Side-chain swaps in a minibinder against glutaredoxin

The target is glutaredoxin from an Actinomycetes bacterium.

Target sequence: MPELWQAEWCPHSQRVRNRLTELGVDFVARQVPADRECRAELMELTGCETVPVLVTPDSETIRGTDAILDWLETHYAEGSDAAAHRRKAIEKHQELLDRECNCNAA

Starting binder: GLILTVPIQRPRKRDKELPGIPNIIYLKSGYKLDVYVLSDTTVRVDVYDLNSDDPEPLVTVTVNLDVKPGEWETVTITVPN

A model of the two together, with the target as the first chain:
Amino acid sequence: MPELWQAEWCPHSQRVRNRLTELGVDFVARQVPADRECRAELMELTGCETVPVLVTPDSETIRGTDAILDWLETHYAEGSDAAAHRRKAIEKHQELLDRECNCNAA
Amino acid sequence: GLILTVPIQRPRKRDKELPGIPNIIYLKSGYKLDVYVLSDTTVRVDVYDLNSDDPEPLVTVTVNLDVKPGEWETVTITVPN
């Protein structure tokens, strides 16, 4: 199972998580501390303090969003549900916007 | 209920040094598991539906792990109706 070193609030990490879901891949998200100076384990593993970083099932380390996404495209095939997952993500986001606007407009 | 079969990692020494920071397992089935270390051999698993706005977990379980530290064990979690 691939391991993604990431932060839940990081938009680059979110791009990688979204793609893993579209590819139908189970994965572990390892949270890093918010302060970069507190990321000693990540520094030991990768030599850098930035996220995202993917550790492949073969224990290879891939740093950076675009490199990770390129690796995913060459190692996983998109499932038949990928378009549906993209559509559900868009619908969920629109539902949240509509609810917030309606609550404020009331 | 729903039955989830998921790999859970037995805590390593480093995992015990970061209490309160979960490892998060994202499943292709649309579920998310927040895994908190409780002891050398036990974790708390909070199960969330990624398609739900509900901030509360569907279920919370304590899992005893019989594998070696850092190894993965397949665990069955039942989500009640």

Every structure and every effect on binding described here is computed, and none is measured in a laboratory.

1. The binder's loop residue Asp53 only grazes the target's Lys92. With p.Asp53Lys, is binding tightened or loosened? Seemingly neither, going by the prediction. The lysine finds no lasting partner on the target, which suggests that charge matters little at this fringe of the interface. The starting design stays.

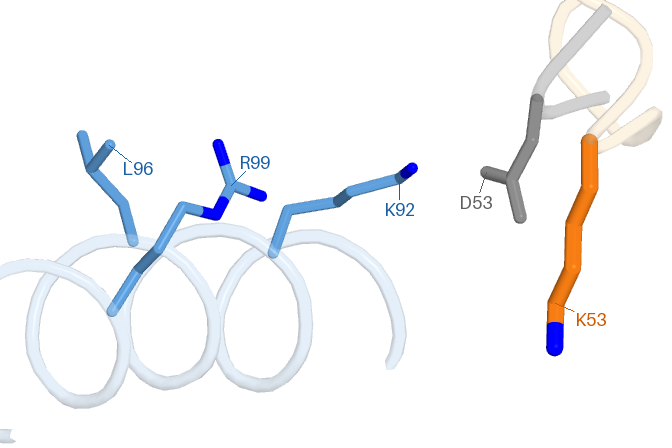
The p.Asp53Lys swap, with the old side chain in gray, the new one in orange, and target residues Lys92, Leu96 and Arg99 in blue. Throughout, dashed lines are the polar contacts of just the one model drawn; a bond that most other predictions lack is treated as absent in the text.

2. In another binder loop, Arg14 rests against the target's Glu41 and forms a salt bridge with its Glu44. Would you class binding after p.Arg14Glu as increased, decreased or unchanged? Essentially unchanged, as modelled, so the swap is set aside. The new glutamate lies against target Glu41 despite their like charges, implying that the original salt bridge contributes little.

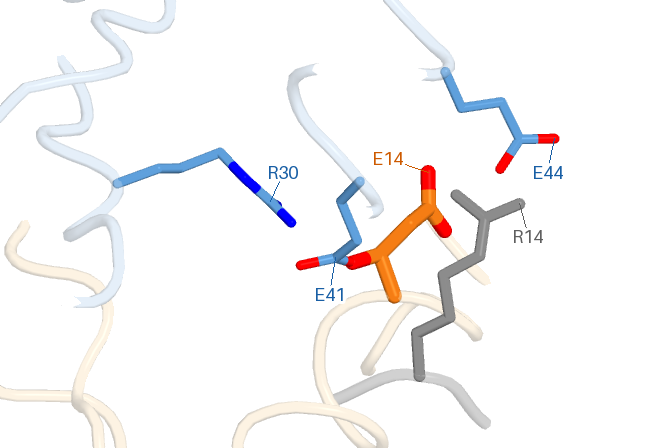
The p.Arg14Glu swap beside target residues Arg30, Glu41 and Glu44.

3. What does p.Arg14Asn do to binding, putting a short, neutral side chain where arginine reaches the target's Glu41 and Glu44? It leaves predicted binding about the same and is not adopted. Asparagine only brushes those glutamates, while binder Leu18 gains contact with target Gln31 and Val32, perhaps offsetting any loss.

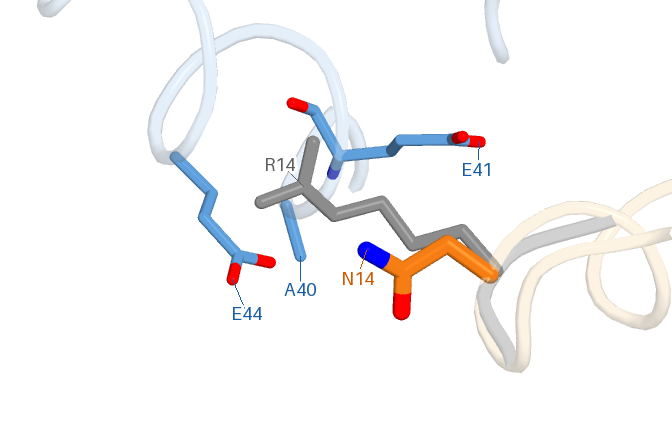
The p.Arg14Asn swap, with the old binder laid onto the new pose, near target Ala40, Glu41 and Glu44.

4. Binder Asp53 is still just within reach of the target's Lys92. With p.Asp53Glu, does the binder become less sticky? No, it is predicted to be about equally sticky, and aspartate stays. Although glutamate carries the same charge on a longer arm, it makes no persistent contact with the target.

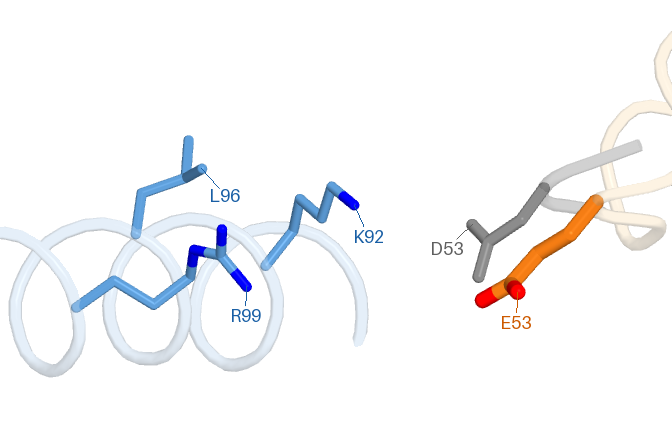
The p.Asp53Glu swap with target residues Lys92, Leu96 and Arg99.

5. Ile24, on the binder's second strand, nestles against target Glu8 and Gln31 and shares a backbone hydrogen bond with target Ala29. Would you keep p.Ile24Val or drop it? Either way, computed binding hardly shifts, so isoleucine remains. The smaller valine gives up the packing but retains the hydrogen bond, suggesting that the backbone does the important work here.

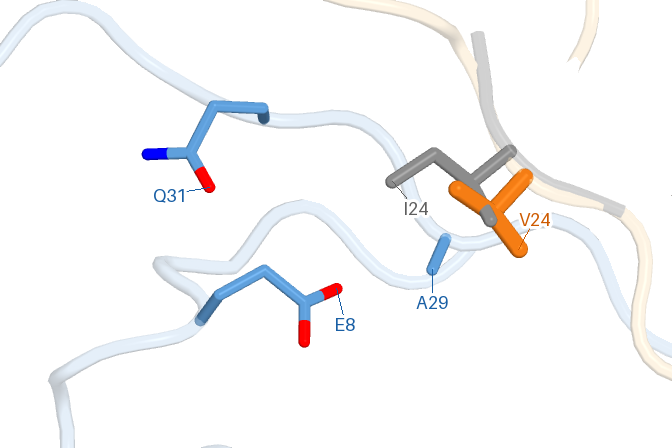
The p.Ile24Val swap among target residues Glu8, Ala29 and Gln31.

6. Next along that strand, Ile25 leans on the target's Met1. If we introduce p.Ile25Glu, should we expect the binder to improve? No, expect a steep decline, and the swap is discarded. The variant cannot be placed reliably on the target, so its contacts are unknown. A plausible cause is the cost of stripping water from a charged group to set it against nonpolar methionine.

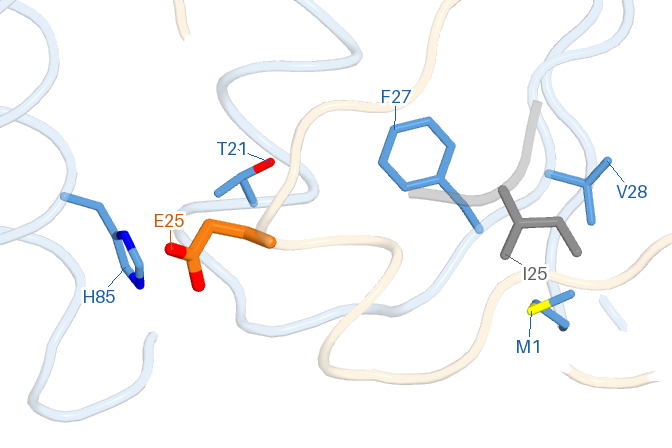
The p.Ile25Glu variant laid onto the earlier design's pose, with target residues including Met1, Phe27 and Val28.

7. Just past the strand, binder Lys28 touches target Gly24 and makes a backbone hydrogen bond to target Asp26. With p.Lys28Ala, is binding tightened or loosened? Tightened, by the look of the prediction, and this becomes the best design so far. Alanine makes the same contacts, so they do not explain the gain. Possibly a small side chain settles here more easily than a long, flexible one.

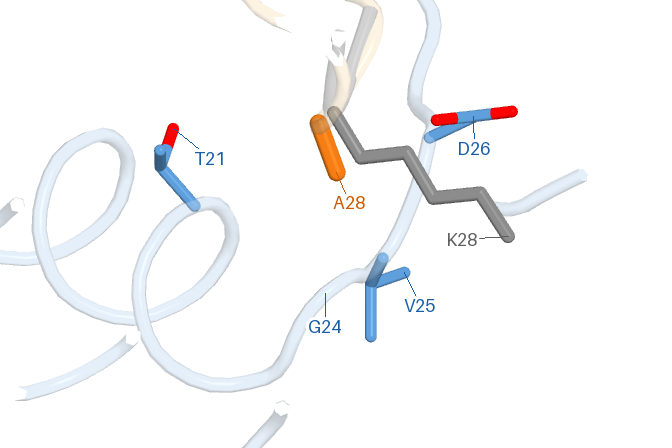
The p.Lys28Ala swap beside target residues Thr21, Gly24, Val25 and Asp26.

8. With Ala28 in place, the binder's Asp53 has no regular contact with the target. On this background, is binding after p.Asp53Lys increased, decreased or unchanged? Again about unchanged in the prediction, and the swap is left behind. Lysine also fails to engage the target, as we would expect of a position outside the working interface.

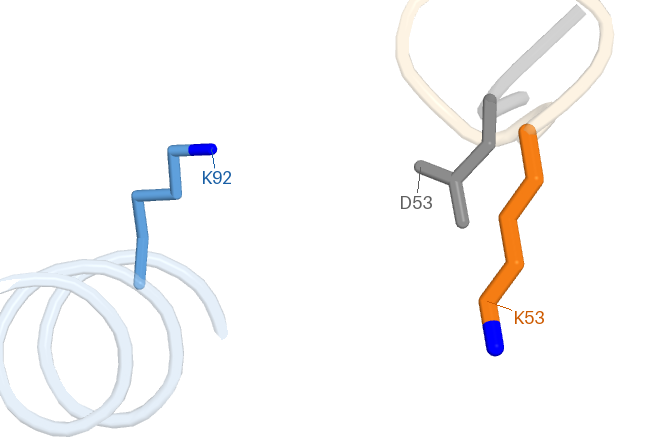
The p.Asp53Lys swap shown with target residue Lys92.

9. Asn23, on the binder's second strand, only skims target Val28, Ala29 and Arg30. Can you explain what p.Asn23Asp does to binding? It enhances predicted binding and joins p.Lys28Ala in the best design so far. Aspartate lies against target Arg30 and forms a salt bridge with it, so the likely benefit is a complementary charge with almost no change in shape. The nearby binder loop may contribute too: Lys13 replaces Arg14 as the partner of target Glu44, and binder Glu17 now touches target Pro33 and hydrogen-bonds to the backbone of target Ala40.

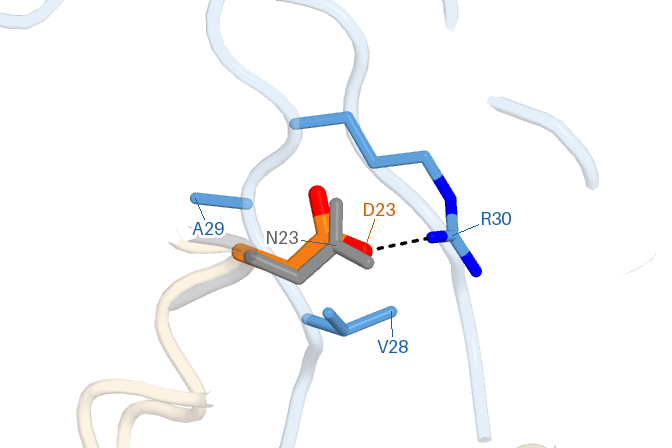
The p.Asn23Asp swap beside target residues Val28, Ala29 and Arg30.

10. On the same strand, Tyr26 hydrogen-bonds to target Glu8, sits against target Phe27 and Ala29, and pairs backbones with that phenylalanine. With p.Tyr26Phe, does the binder become less sticky? Yes, far less sticky as modelled, so tyrosine stays. The binder moves, bringing Phe26 onto target Val28. Its Lys32 gains a salt bridge with target Glu8, but its Lys13 and Glu17 lose the contacts acquired in the previous step. Since phenylalanine lacks only the hydroxyl, that group's bond to Glu8 probably helps fix the strand in position.

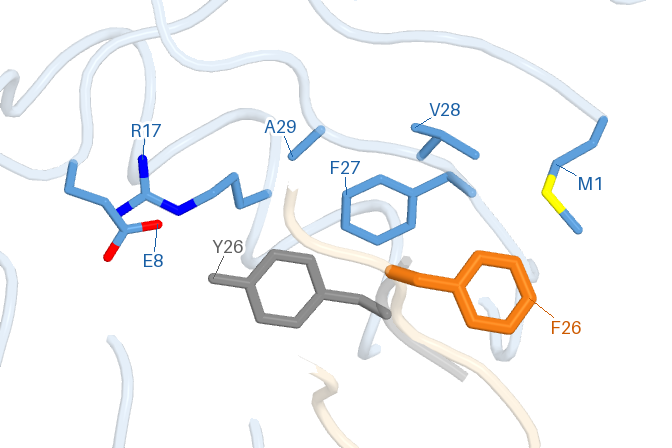
The p.Tyr26Phe swap with target residues including Glu8, Phe27, Val28 and Ala29.

11. The binder's loop residue Arg12 now makes only glancing contact with target Glu3. Would you keep p.Arg12Trp or drop it? Predicted binding is much the same either way, and arginine is retained. The large ring finds no stable resting place on the target. Binder Lys13 loses its salt bridge with target Glu44 while binder Arg14 gains one with target Glu41, apparently an even trade.

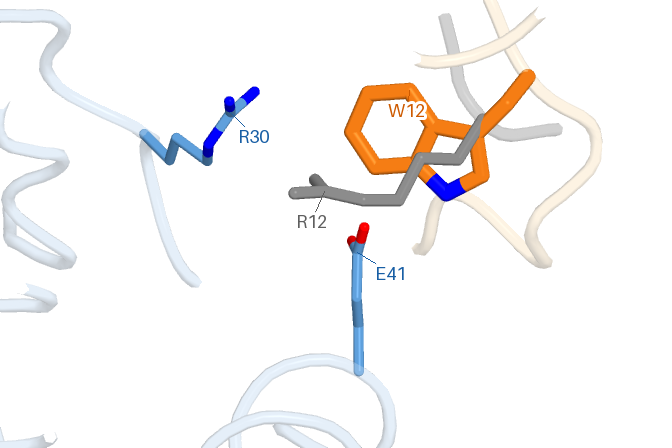
The p.Arg12Trp swap, with the old binder laid onto the new pose, near target Arg30 and Glu41.

12. Leu27, on the binder's second strand, lies against the target's Asp26. If we introduce p.Leu27Tyr, should we expect an improvement? No, expect a large decline, and leucine stays. In a shifted pose, Tyr27 takes over the role of binder Tyr26, hydrogen-bonding to the target's Glu8 and Phe27 backbone and touching its Arg17, Phe27 and Ala29. Binder Ile25 now pairs with target Ala29, and Tyr26 moves onto target Val28. The strand seems to slip by one residue as the tyrosines compete for a site, and binder Lys13 and Glu17 lose polar contacts with the target.

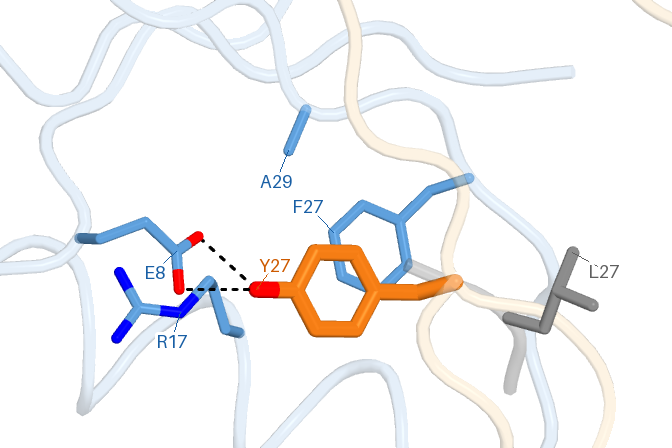
The p.Leu27Tyr swap, with the old binder laid onto the new pose, near target Glu8, Arg17, Phe27 and Ala29.

13. Return to binder Arg12, which just grazes target Glu3. With the charge reversal p.Arg12Asp, is binding tightened or loosened? Neither, the prediction suggests, so the swap is not carried forward. Aspartate holds no contact with the target. The loop's salt bridge passes from Lys13 to Arg14 as in step 11, and binder Glu17 settles against target Glu41. Position 12 appears indifferent to both size and charge.

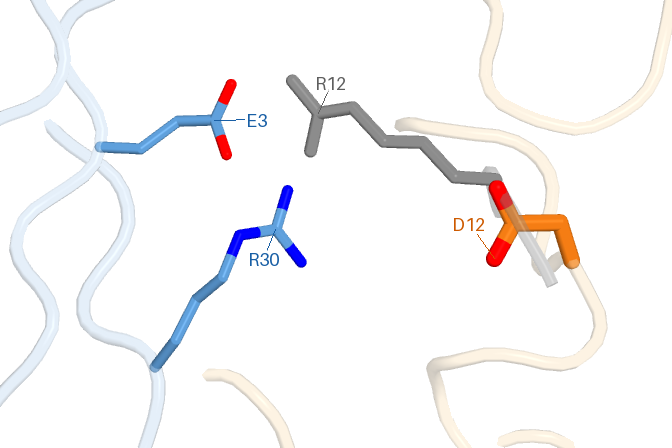
The p.Arg12Asp swap with target residues Glu3 and Arg30.

14. On the binder's first strand, Gln9 hydrogen-bonds to target Arg30. How would you classify binding after p.Gln9Ala: increased, decreased or unchanged? Decreased, as computed, and the swap is dropped. Alanine no longer engages the target, binder Ile25 loses touch with target Val28, and binder Asp15 comes near the like-charged target Glu41. The missing hydrogen bond is the simplest explanation, since a methyl group cannot supply it.

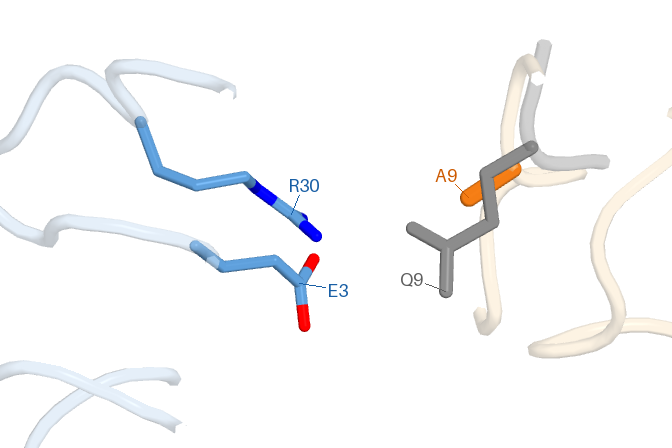
The p.Gln9Ala swap beside target residues Glu3 and Arg30.

15. The binder's Ala28 sits against target Gly24, with a backbone hydrogen bond to target Asp26. What does p.Ala28Leu do to binding? It is predicted to impair binding severely, so alanine remains. No trustworthy pose emerges from which to read contacts. Space may be tight here: alanine fits and the original lysine can perhaps bend away, whereas branched leucine may crowd the target's loop.

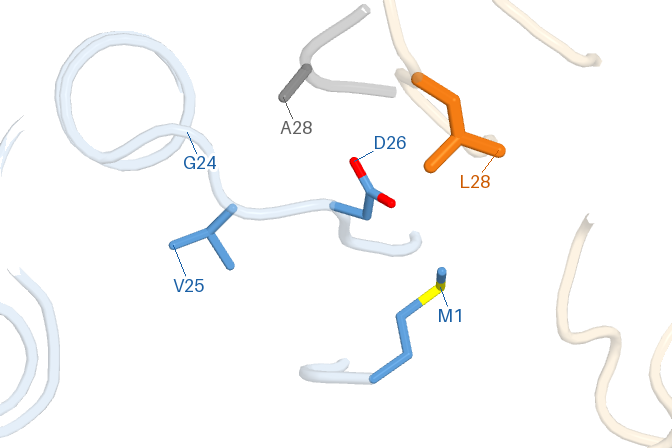
The p.Ala28Leu variant laid onto the earlier design's pose, with target Met1, Gly24, Val25 and Asp26.

16. Consider again binder Gln9 and its hydrogen bond to target Arg30. With p.Gln9His, does the binder become less sticky? Yes, less sticky in the prediction, and glutamine is kept. Histidine only brushes target Glu3 and Arg30, while binder Lys13, Glu17 and Ile25 lose their respective contacts with target Glu44, Pro33 and Val28. Since alanine also falls short, the position probably depends on the reach and geometry of glutamine's amide.

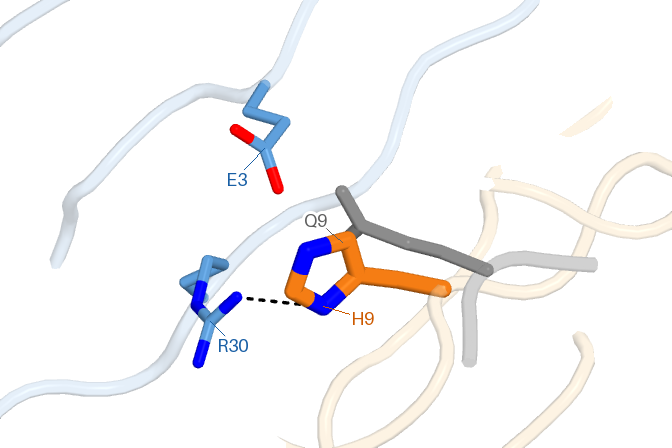
The p.Gln9His swap beside target residues Glu3 and Arg30.

The best design overall comes from step 9 and carries p.Asn23Asp + p.Lys28Ala. It is predicted to bind far better than the starting design, and its interface is modelled with confidence.

Final binder: GLILTVPIQRPRKRDKELPGIPDIIYLASGYKLDVYVLSDTTVRVDVYDLNSDDPEPLVTVTVNLDVKPGEWETVTITVPN

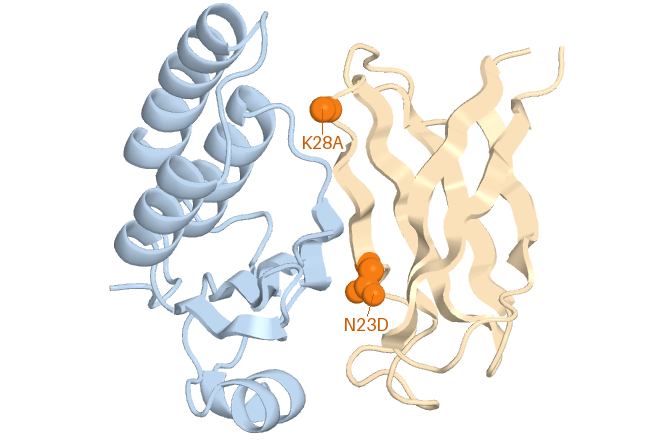
The whole final complex, with the target in pale blue, the binder in pale orange, and the side chains from p.Asn23Asp + p.Lys28Ala as orange spheres.

What, then, does this target want? The predictions favor a binder strand whose residues 24 and 26 pair with the backbone of target Ala29 and Phe27. Along it they favor aspartate at 23 for target Arg30, isoleucine or valine at 24, a nonpolar side chain at 25 for target Met1 and Val28, and tyrosine at 26 to hydrogen-bond with target Glu8. Leucine suits binder position 27, a small alanine suits 28 beside target Gly24, and glutamine at 9 gives target Arg30 a further partner.

Binder loop positions 12, 14 and 53 tolerate the swaps tried without any predicted gain. The changes to avoid, by these predictions, are a negative charge at 25, loss of the hydroxyl at 26, a competing tyrosine at 27, branched bulk at 28 and loss of the amide at 9.